Substitutions in a minibinder against cytochrome c

The target is cytochrome c from Kordiimonadales, possibly a single domain of it.

Target sequence: MKAEKKNSILKYTAALGAVSASLYLLSYYEAQTLPDMTLHPQNPDLVQRGQVLYSQYCAGCHGDNLEGQPGWQEKKALERRRAPPLDATGKAWRHSDKSLFIMTKFGVHALEGMGTLNSDMPAFEDTLKDEEIVAVLSYVESTWPKGDTDERENTSGPE

Starting binder sequence: EEEEEEEEEKVKEILKEELEEAFEELLEYYKNVKKYKRSYARARARRKSGKGGKPRAKAYLQYLQAVEKFRIAALKFAIVLAAYLIVELA

The two are predicted to dock like this:
Amino acid sequence: MKAEKKNSILKYTAALGAVSASLYLLSYYEAQTLPDMTLHPQNPDLVQRGQVLYSQYCAGCHGDNLEGQPGWQEKKALERRRAPPLDATGKAWRHSDKSLFIMTKFGVHALEGMGTLNSDMPAFEDTLKDEEIVAVLSYVESTWPKGDTDERENTSGPE
Amino acid sequence: EEEEEEEEEKVKEILKEELEEAFEELLEYYKNVKKYKRSYARARARRKSGKGGKPRAKAYLQYLQAVEKFRIAALKFAIVLAAYLIVELA
């Protein structure tokens, strides 16, 4: 290939690459603090921070041991729902990480299908930073039993 | 030799068109990031204390999705750019 054509191709692609890299960096910096809503119950530093935050903001209603309030299962039409357990005896483990994050940040009613729930649980949007919500929920998830069973699927094969 | 060179030039032109299309798509998704960031900012500005988070949650999720789509488009562009360079400089 002629050196002049090679230089033209390199200049053209360098210009496109530079614009693309600039747009990527601008978007990256704008999104740098956006949370990965994935919880990390296996990260001990995050879980420890989450435990502290849980004690400060959640335990008053959900209990120091995540046990919830007595009578939380009672369904009386006009009464406010009592805080459910956040351990495995409750229903929080049925929700995805994303759903738990959205309900915590924006309130229980922010999630589809929760519009009729009579709940006093606040939205934490102005109280906790996104990373603190992830920490609290990571702590809560860390208390759920994983079981001792090896749940690896048969990648090694039976025979 | 002349026939082989003509075929090579056709492939290079196809890749150039794909590169330009990938770049246009990247620019479109960047504009969407800005659009949904602005939409989320408006939803936050209209918030009343203690009132429903559903509109803000929707806007927030749309913004996050736009960012993810943009990052995927940037990866696609990088791949097509690499393929174009390989063919043009080989």

Every structure and every verdict on binding here comes from computation, not from measurement.

1. With E9R and Y60H, the candidate scores about level with the starting design, which remains the baseline. Binder position 9, in the first helix, only grazes the target as glutamate and makes no lasting contact as arginine. In the second helix, Y60 lies against target P35, M37, F101, K105 and F106 and hydrogen bonds to D130. The smaller histidine keeps just P35 and F106. The contacts don't explain why that loss costs so little.

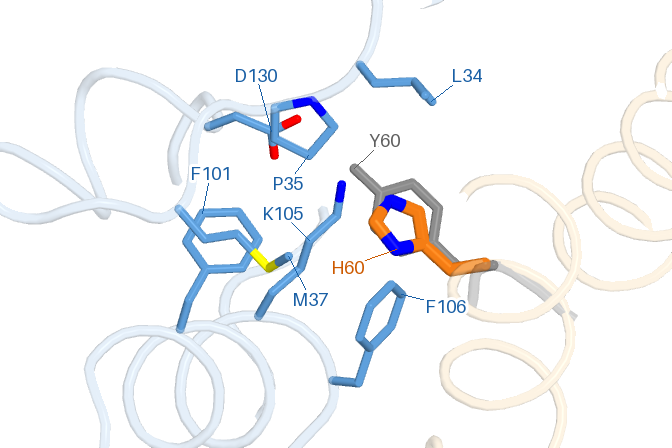
Y60H among target L34, P35, M37, F101, K105, F106 and D130, with the old side chain gray, the new one orange and target residues blue. Here and below, any dashes link polar atoms that lie close in one sampled model; the text goes by what most predictions agree on, which may be fewer bonds.

2. K16I with Y40W leaves the prediction essentially unchanged, so neither is kept. Both are in the binder's first helix, where position 16 has no steady partner as either lysine or isoleucine. Y40 skims target K105 and F106, and the larger tryptophan settles against F106. Elsewhere the binder gains some packing but loses contacts with target Y12 and L16, so the changes may cancel.

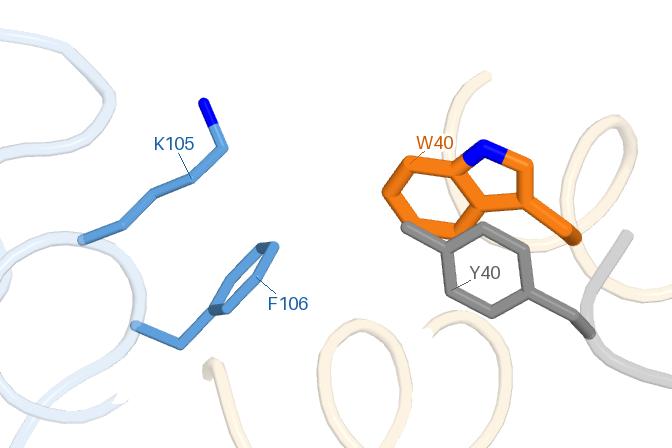
Y40W beside target K105 and F106.

3. The combination of F23L, L27Q and L85V comes out even with the baseline and is set aside. In the binder's first helix, F23 rests on target L16 and V19, which the shorter leucine no longer holds, and glutamine at 27 gives up a faint touch on target L23. In the second helix, valine at 85 still meets target T13. Binder L81 shifts from T13 onto L16, perhaps making up for the missing ring.

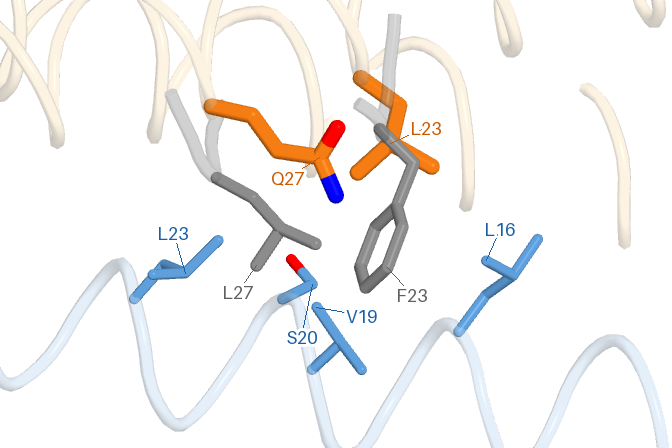
F23L and L27Q near target L16, V19, S20 and L23.

4. R56K, L64N and R71K, all in the binder's second helix, together score above the baseline and are carried forward. Lysine at 56 keeps arginine's salt bridge to target E125 and its packing on F106. Asparagine at 64 only brushes target L34 and M37, where leucine packed, and position 71 stays marginal near A31. Nearby, binder R47 loses its salt bridges to target E125 and D126, while binder S49 and the backbone of G50 form hydrogen bonds to D126 and E125, respectively. That rearrangement may help, but no single substitution can be credited.

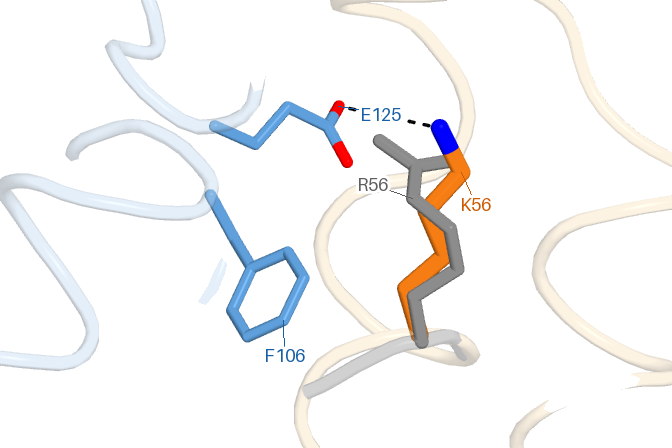
R56K with target F106 and E125.

5. A candidate carrying E20R, S49E and L85K is expected to be a weaker binder and is dropped. Each substitution removes a contact without replacing it. E20, in the binder's first helix, loses its hydrogen bond to target Y12, S49 in the loop loses its bond to D126, and L85 in the second helix loses its packing on T13. Glutamate is plausibly a poor neighbor for the acidic E125 and D126, and lysine a poor replacement for nonpolar packing, though their effects can't be separated.

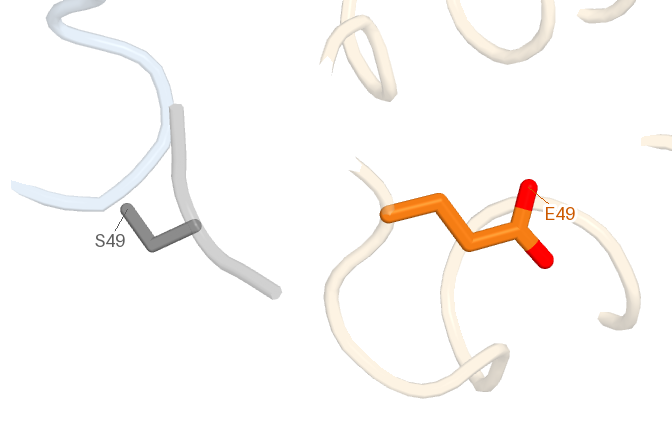
S49E, with the old binder laid onto the new pose and no target residue near enough to draw.

6. K54Q alone makes no real difference to the prediction, and the baseline keeps its lysine. Near the start of the binder's second helix, K54 forms a salt bridge with target E112, whereas neutral glutamine leans on A110. Either the charge pair contributes little or the new packing offsets its loss.

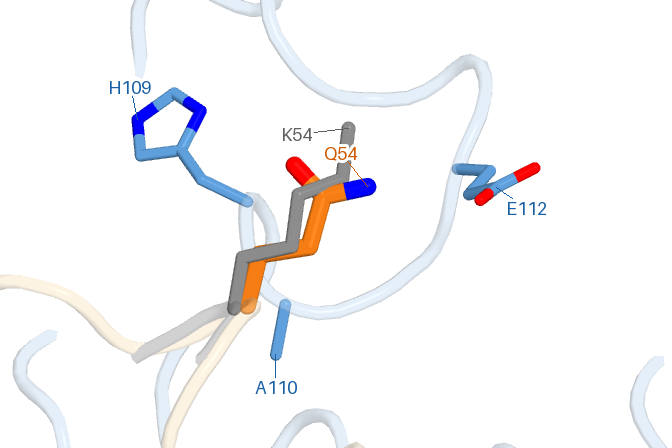
K54Q near target H109, A110 and E112.

7. L26I plus A57L scores far below the baseline and is discarded. Beforehand, L26 in the binder's first helix touches target S20 and L23, and A57 in the second sits against I102 and F106. The candidate cannot be placed reliably on the target, so there are no new contacts to read. Leucine may be too bulky for the alanine's space, or the beta-branched isoleucine may fit its helix badly.

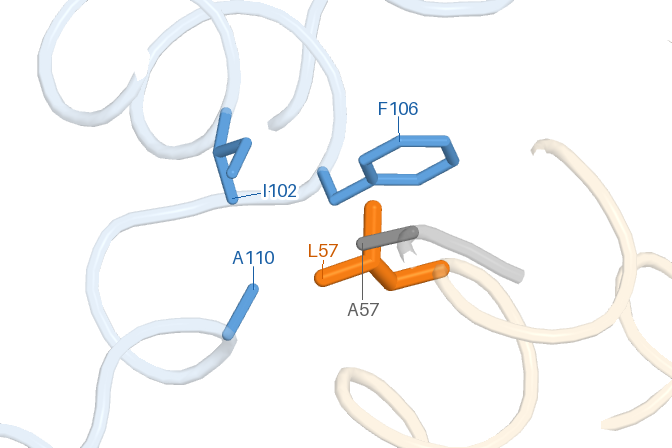
A57L with target I102, F106 and A110.

8. V33Y and G53Q come out ahead in the prediction, and both join the baseline. In the binder's first helix, V33 touches only target E30, while tyrosine also reaches target L26 and hydrogen bonds to E30. In the second helix, G53 has no side chain to offer and hardly meets target F106 or A110. Glutamine packs on F106 and hydrogen bonds to both its backbone and E125. The bonds from binder S49 and G50 disappear, but the two longer side chains probably compensate by reaching underused surface.

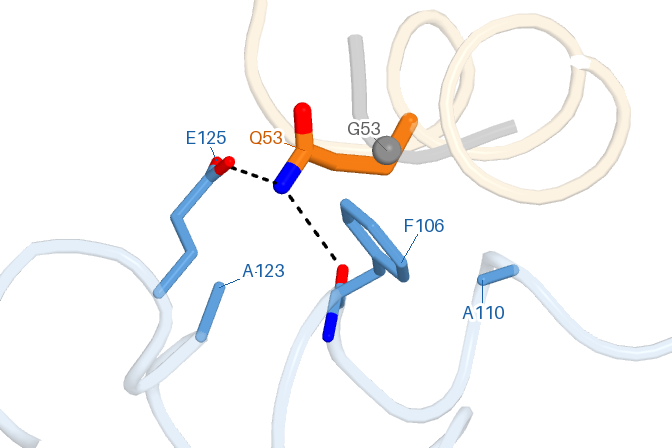
G53Q among target F106, A110, A123 and E125.

9. Adding L26Q, G50P and A78L gives what is expected to be a stronger binder, and this becomes the baseline. Glutamine at binder position 26 preserves leucine's packing on target S20 and L23 and adds a hydrogen bond to S20, a polar spot on a largely nonpolar helix. Proline at 50 turns a glancing contact with target H109 into packing and may stiffen the start of the binder's second helix. Further along that helix, leucine at 78 reaches target S20 and Y24, where alanine had no steady contact. Binder Q53 also trades its bond to target E125 for one to the H109 backbone. Any of these could contribute.

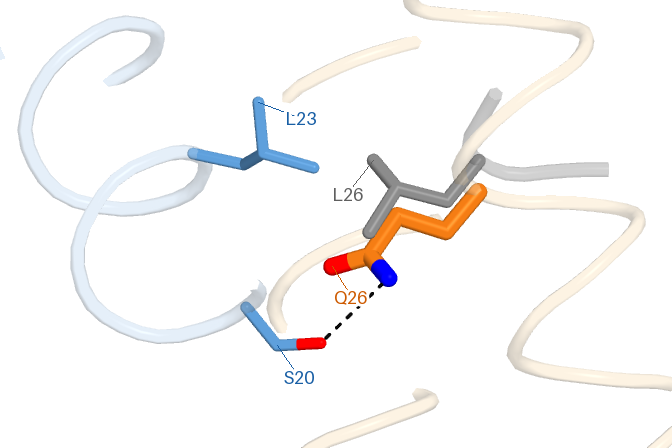
L26Q against target S20 and L23.

10. Y60F by itself scores above the baseline and is retained. The binder's tyrosine packs on target F101, K105 and F106, with its hydroxyl bonded to D130. Phenylalanine gives up that bond, keeps the packing and adds P35, M37 and I102. The likely reading is that the ring seats better in this mostly nonpolar pocket without the hydroxyl. Histidine also lacked the D130 bond in candidate 1 at no apparent cost, but it covered much less of the pocket.

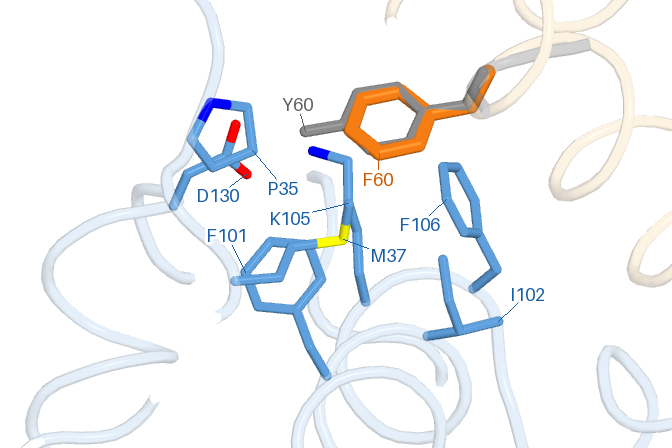
Y60F among target P35, M37, F101, I102, K105, F106 and D130.

11. With A74L and L78V, the candidate falls far behind in the prediction, so the baseline stands. These positions are one turn apart on the binder's second helix, both facing target Y24. Leucine at 74 finds no partner beyond the one alanine already had, and the shorter valine at 78 loses both S20 and Y24. Binder Q26, Y30 and P50 also shed contacts. Extra bulk at 74 may shift the helices, and lost reach at 78 may matter too, although earlier baselines managed with alanine there.

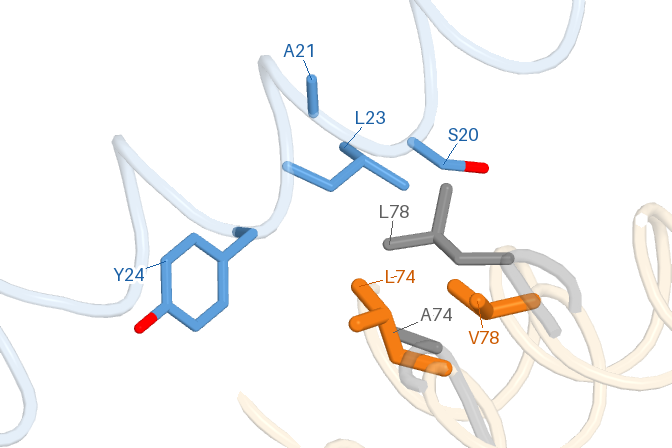
A74L and L78V facing target S20, A21, L23 and Y24.

12. L89M scores about the same as the baseline and is not adopted. At the far end of the binder's second helix, leucine touches target K6 and L10, and methionine keeps only L10. This edge of the interface seems to accept either nonpolar side chain.

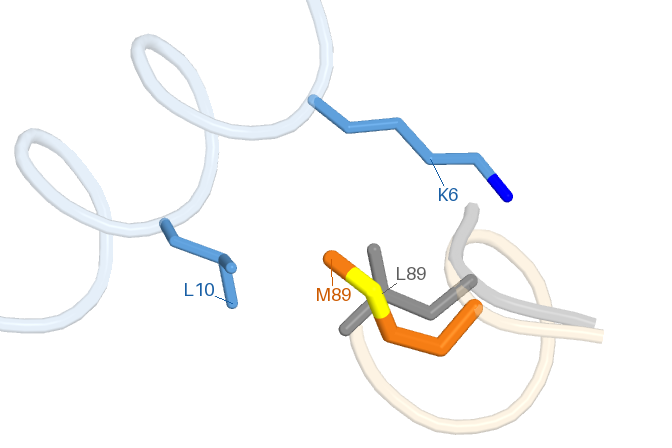
L89M beside target K6 and L10.

13. E20I, K54M and F60M together are expected to make a much weaker binder, and none is kept. Binder position 20 only grazes target Y12, before and after. Methionine at 54 still touches target A110 but cannot form the salt bridge to E112. Methionine at 60 keeps most of the pocket contacts but loses K105, and binder Y40 comes off target F106. Since K54Q lost the same salt bridge harmlessly, replacing a flat, rigid ring with a flexible chain at 60 is a reasonable suspect, though it isn't tested alone.

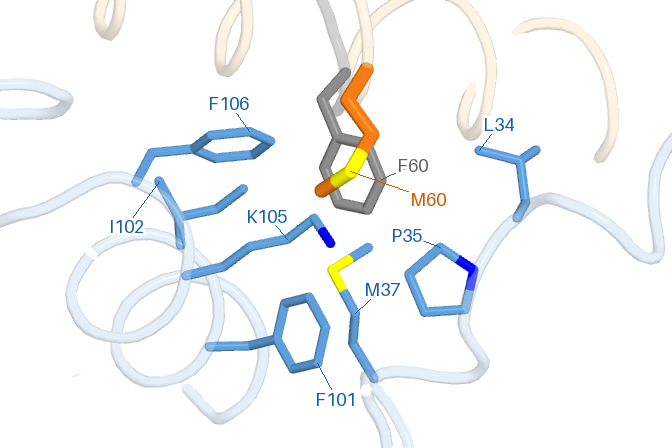
F60M among target L34, P35, M37, F101, I102, K105 and F106.

14. Q53M comes out level in the prediction, and glutamine stays. The binder's Q53 hydrogen bonds to the backbone of target F106 and H109 and packs on F106, G107, H109 and A110. Methionine retains only the F106 packing, and binder Y40 and P50 lose contacts as well. Those hydrogen bonds therefore look dispensable, and covering F106 may be enough here.

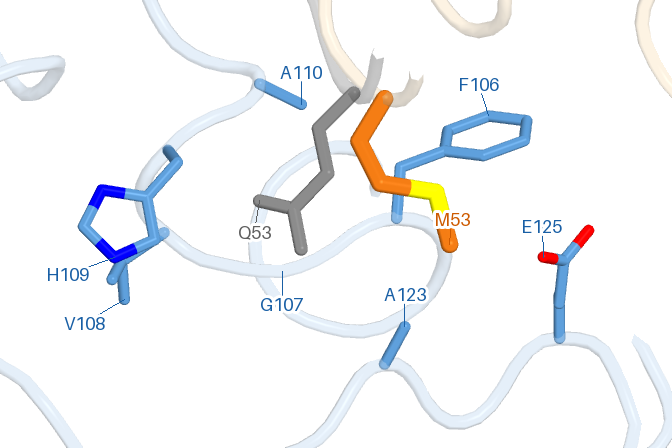
Q53M near target F106, G107, V108, H109, A110, A123 and E125.

15. A57F alone scores far below the baseline and is dropped. The binder's alanine sits against target F106, while phenylalanine meets I102 and A110 instead. Binder Y40 loses F106, and Q53 loses both G107 and its bond to the H109 backbone. The large ring probably wedges this part of the interface apart. Crowding would also fit the A57L result in candidate 7, although L26I accompanied it there.

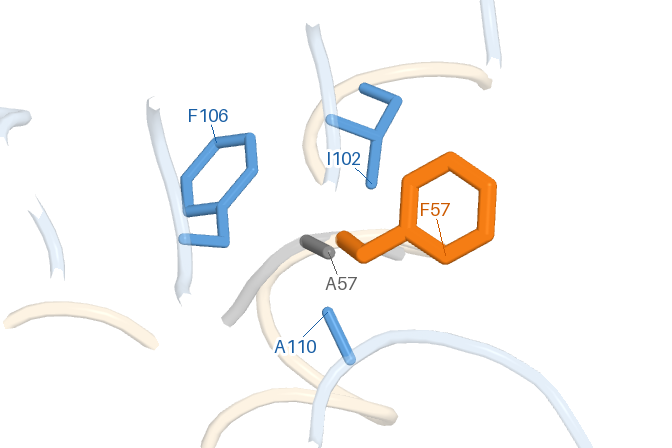
A57F with target I102, F106 and A110.

The best design overall is candidate 10, which scores far above the start and has a confidently predicted interface. It carries L26Q, V33Y, G50P, G53Q, R56K, Y60F, L64N, R71K and A78L.

Final binder sequence: EEEEEEEEEKVKEILKEELEEAFEEQLEYYKNYKKYKRSYARARARRKSPKGQKPKAKAFLQYNQAVEKFKIAALKFLIVLAAYLIVELA

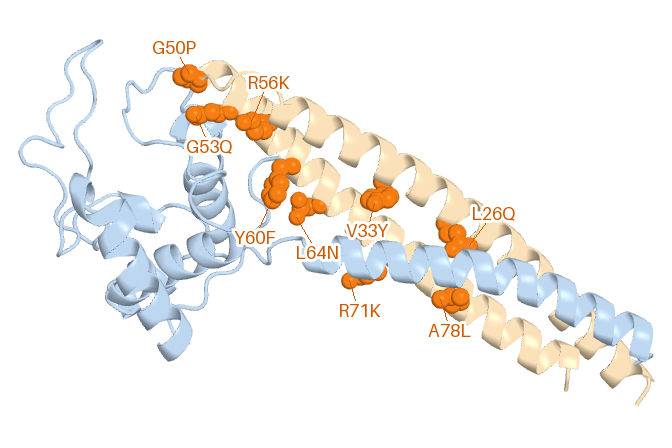
The final complex, with the target pale blue, the binder pale orange and side chains that differ from the start as orange spheres.

The predictions favor a binder that covers two areas of this target. Around target F101, I102 and F106, the clearest preferences are phenylalanine at binder position 60 and a small residue, alanine, at 57. The favored design surrounds these with proline at 50, glutamine or methionine at 53, and lysine at 56 paired with target E125. The charge at binder position 54 appears optional.

Along the target's long first helix, the favored design uses binder F70, F77, L78, L81 and L85 for nonpolar packing, with Q26 and Y33 hydrogen bonding to target S20 and E30. The substitutions at 26, 33 and 78 arrived with others, so their individual value is uncertain.

The predictions argue most directly against bulk at binder position 57. On evidence from combined substitutions only, they also disfavor enlarging 74 while shortening 78, methionine at 60, an acid at 49 near target D126, and positive charges at 20 and 85.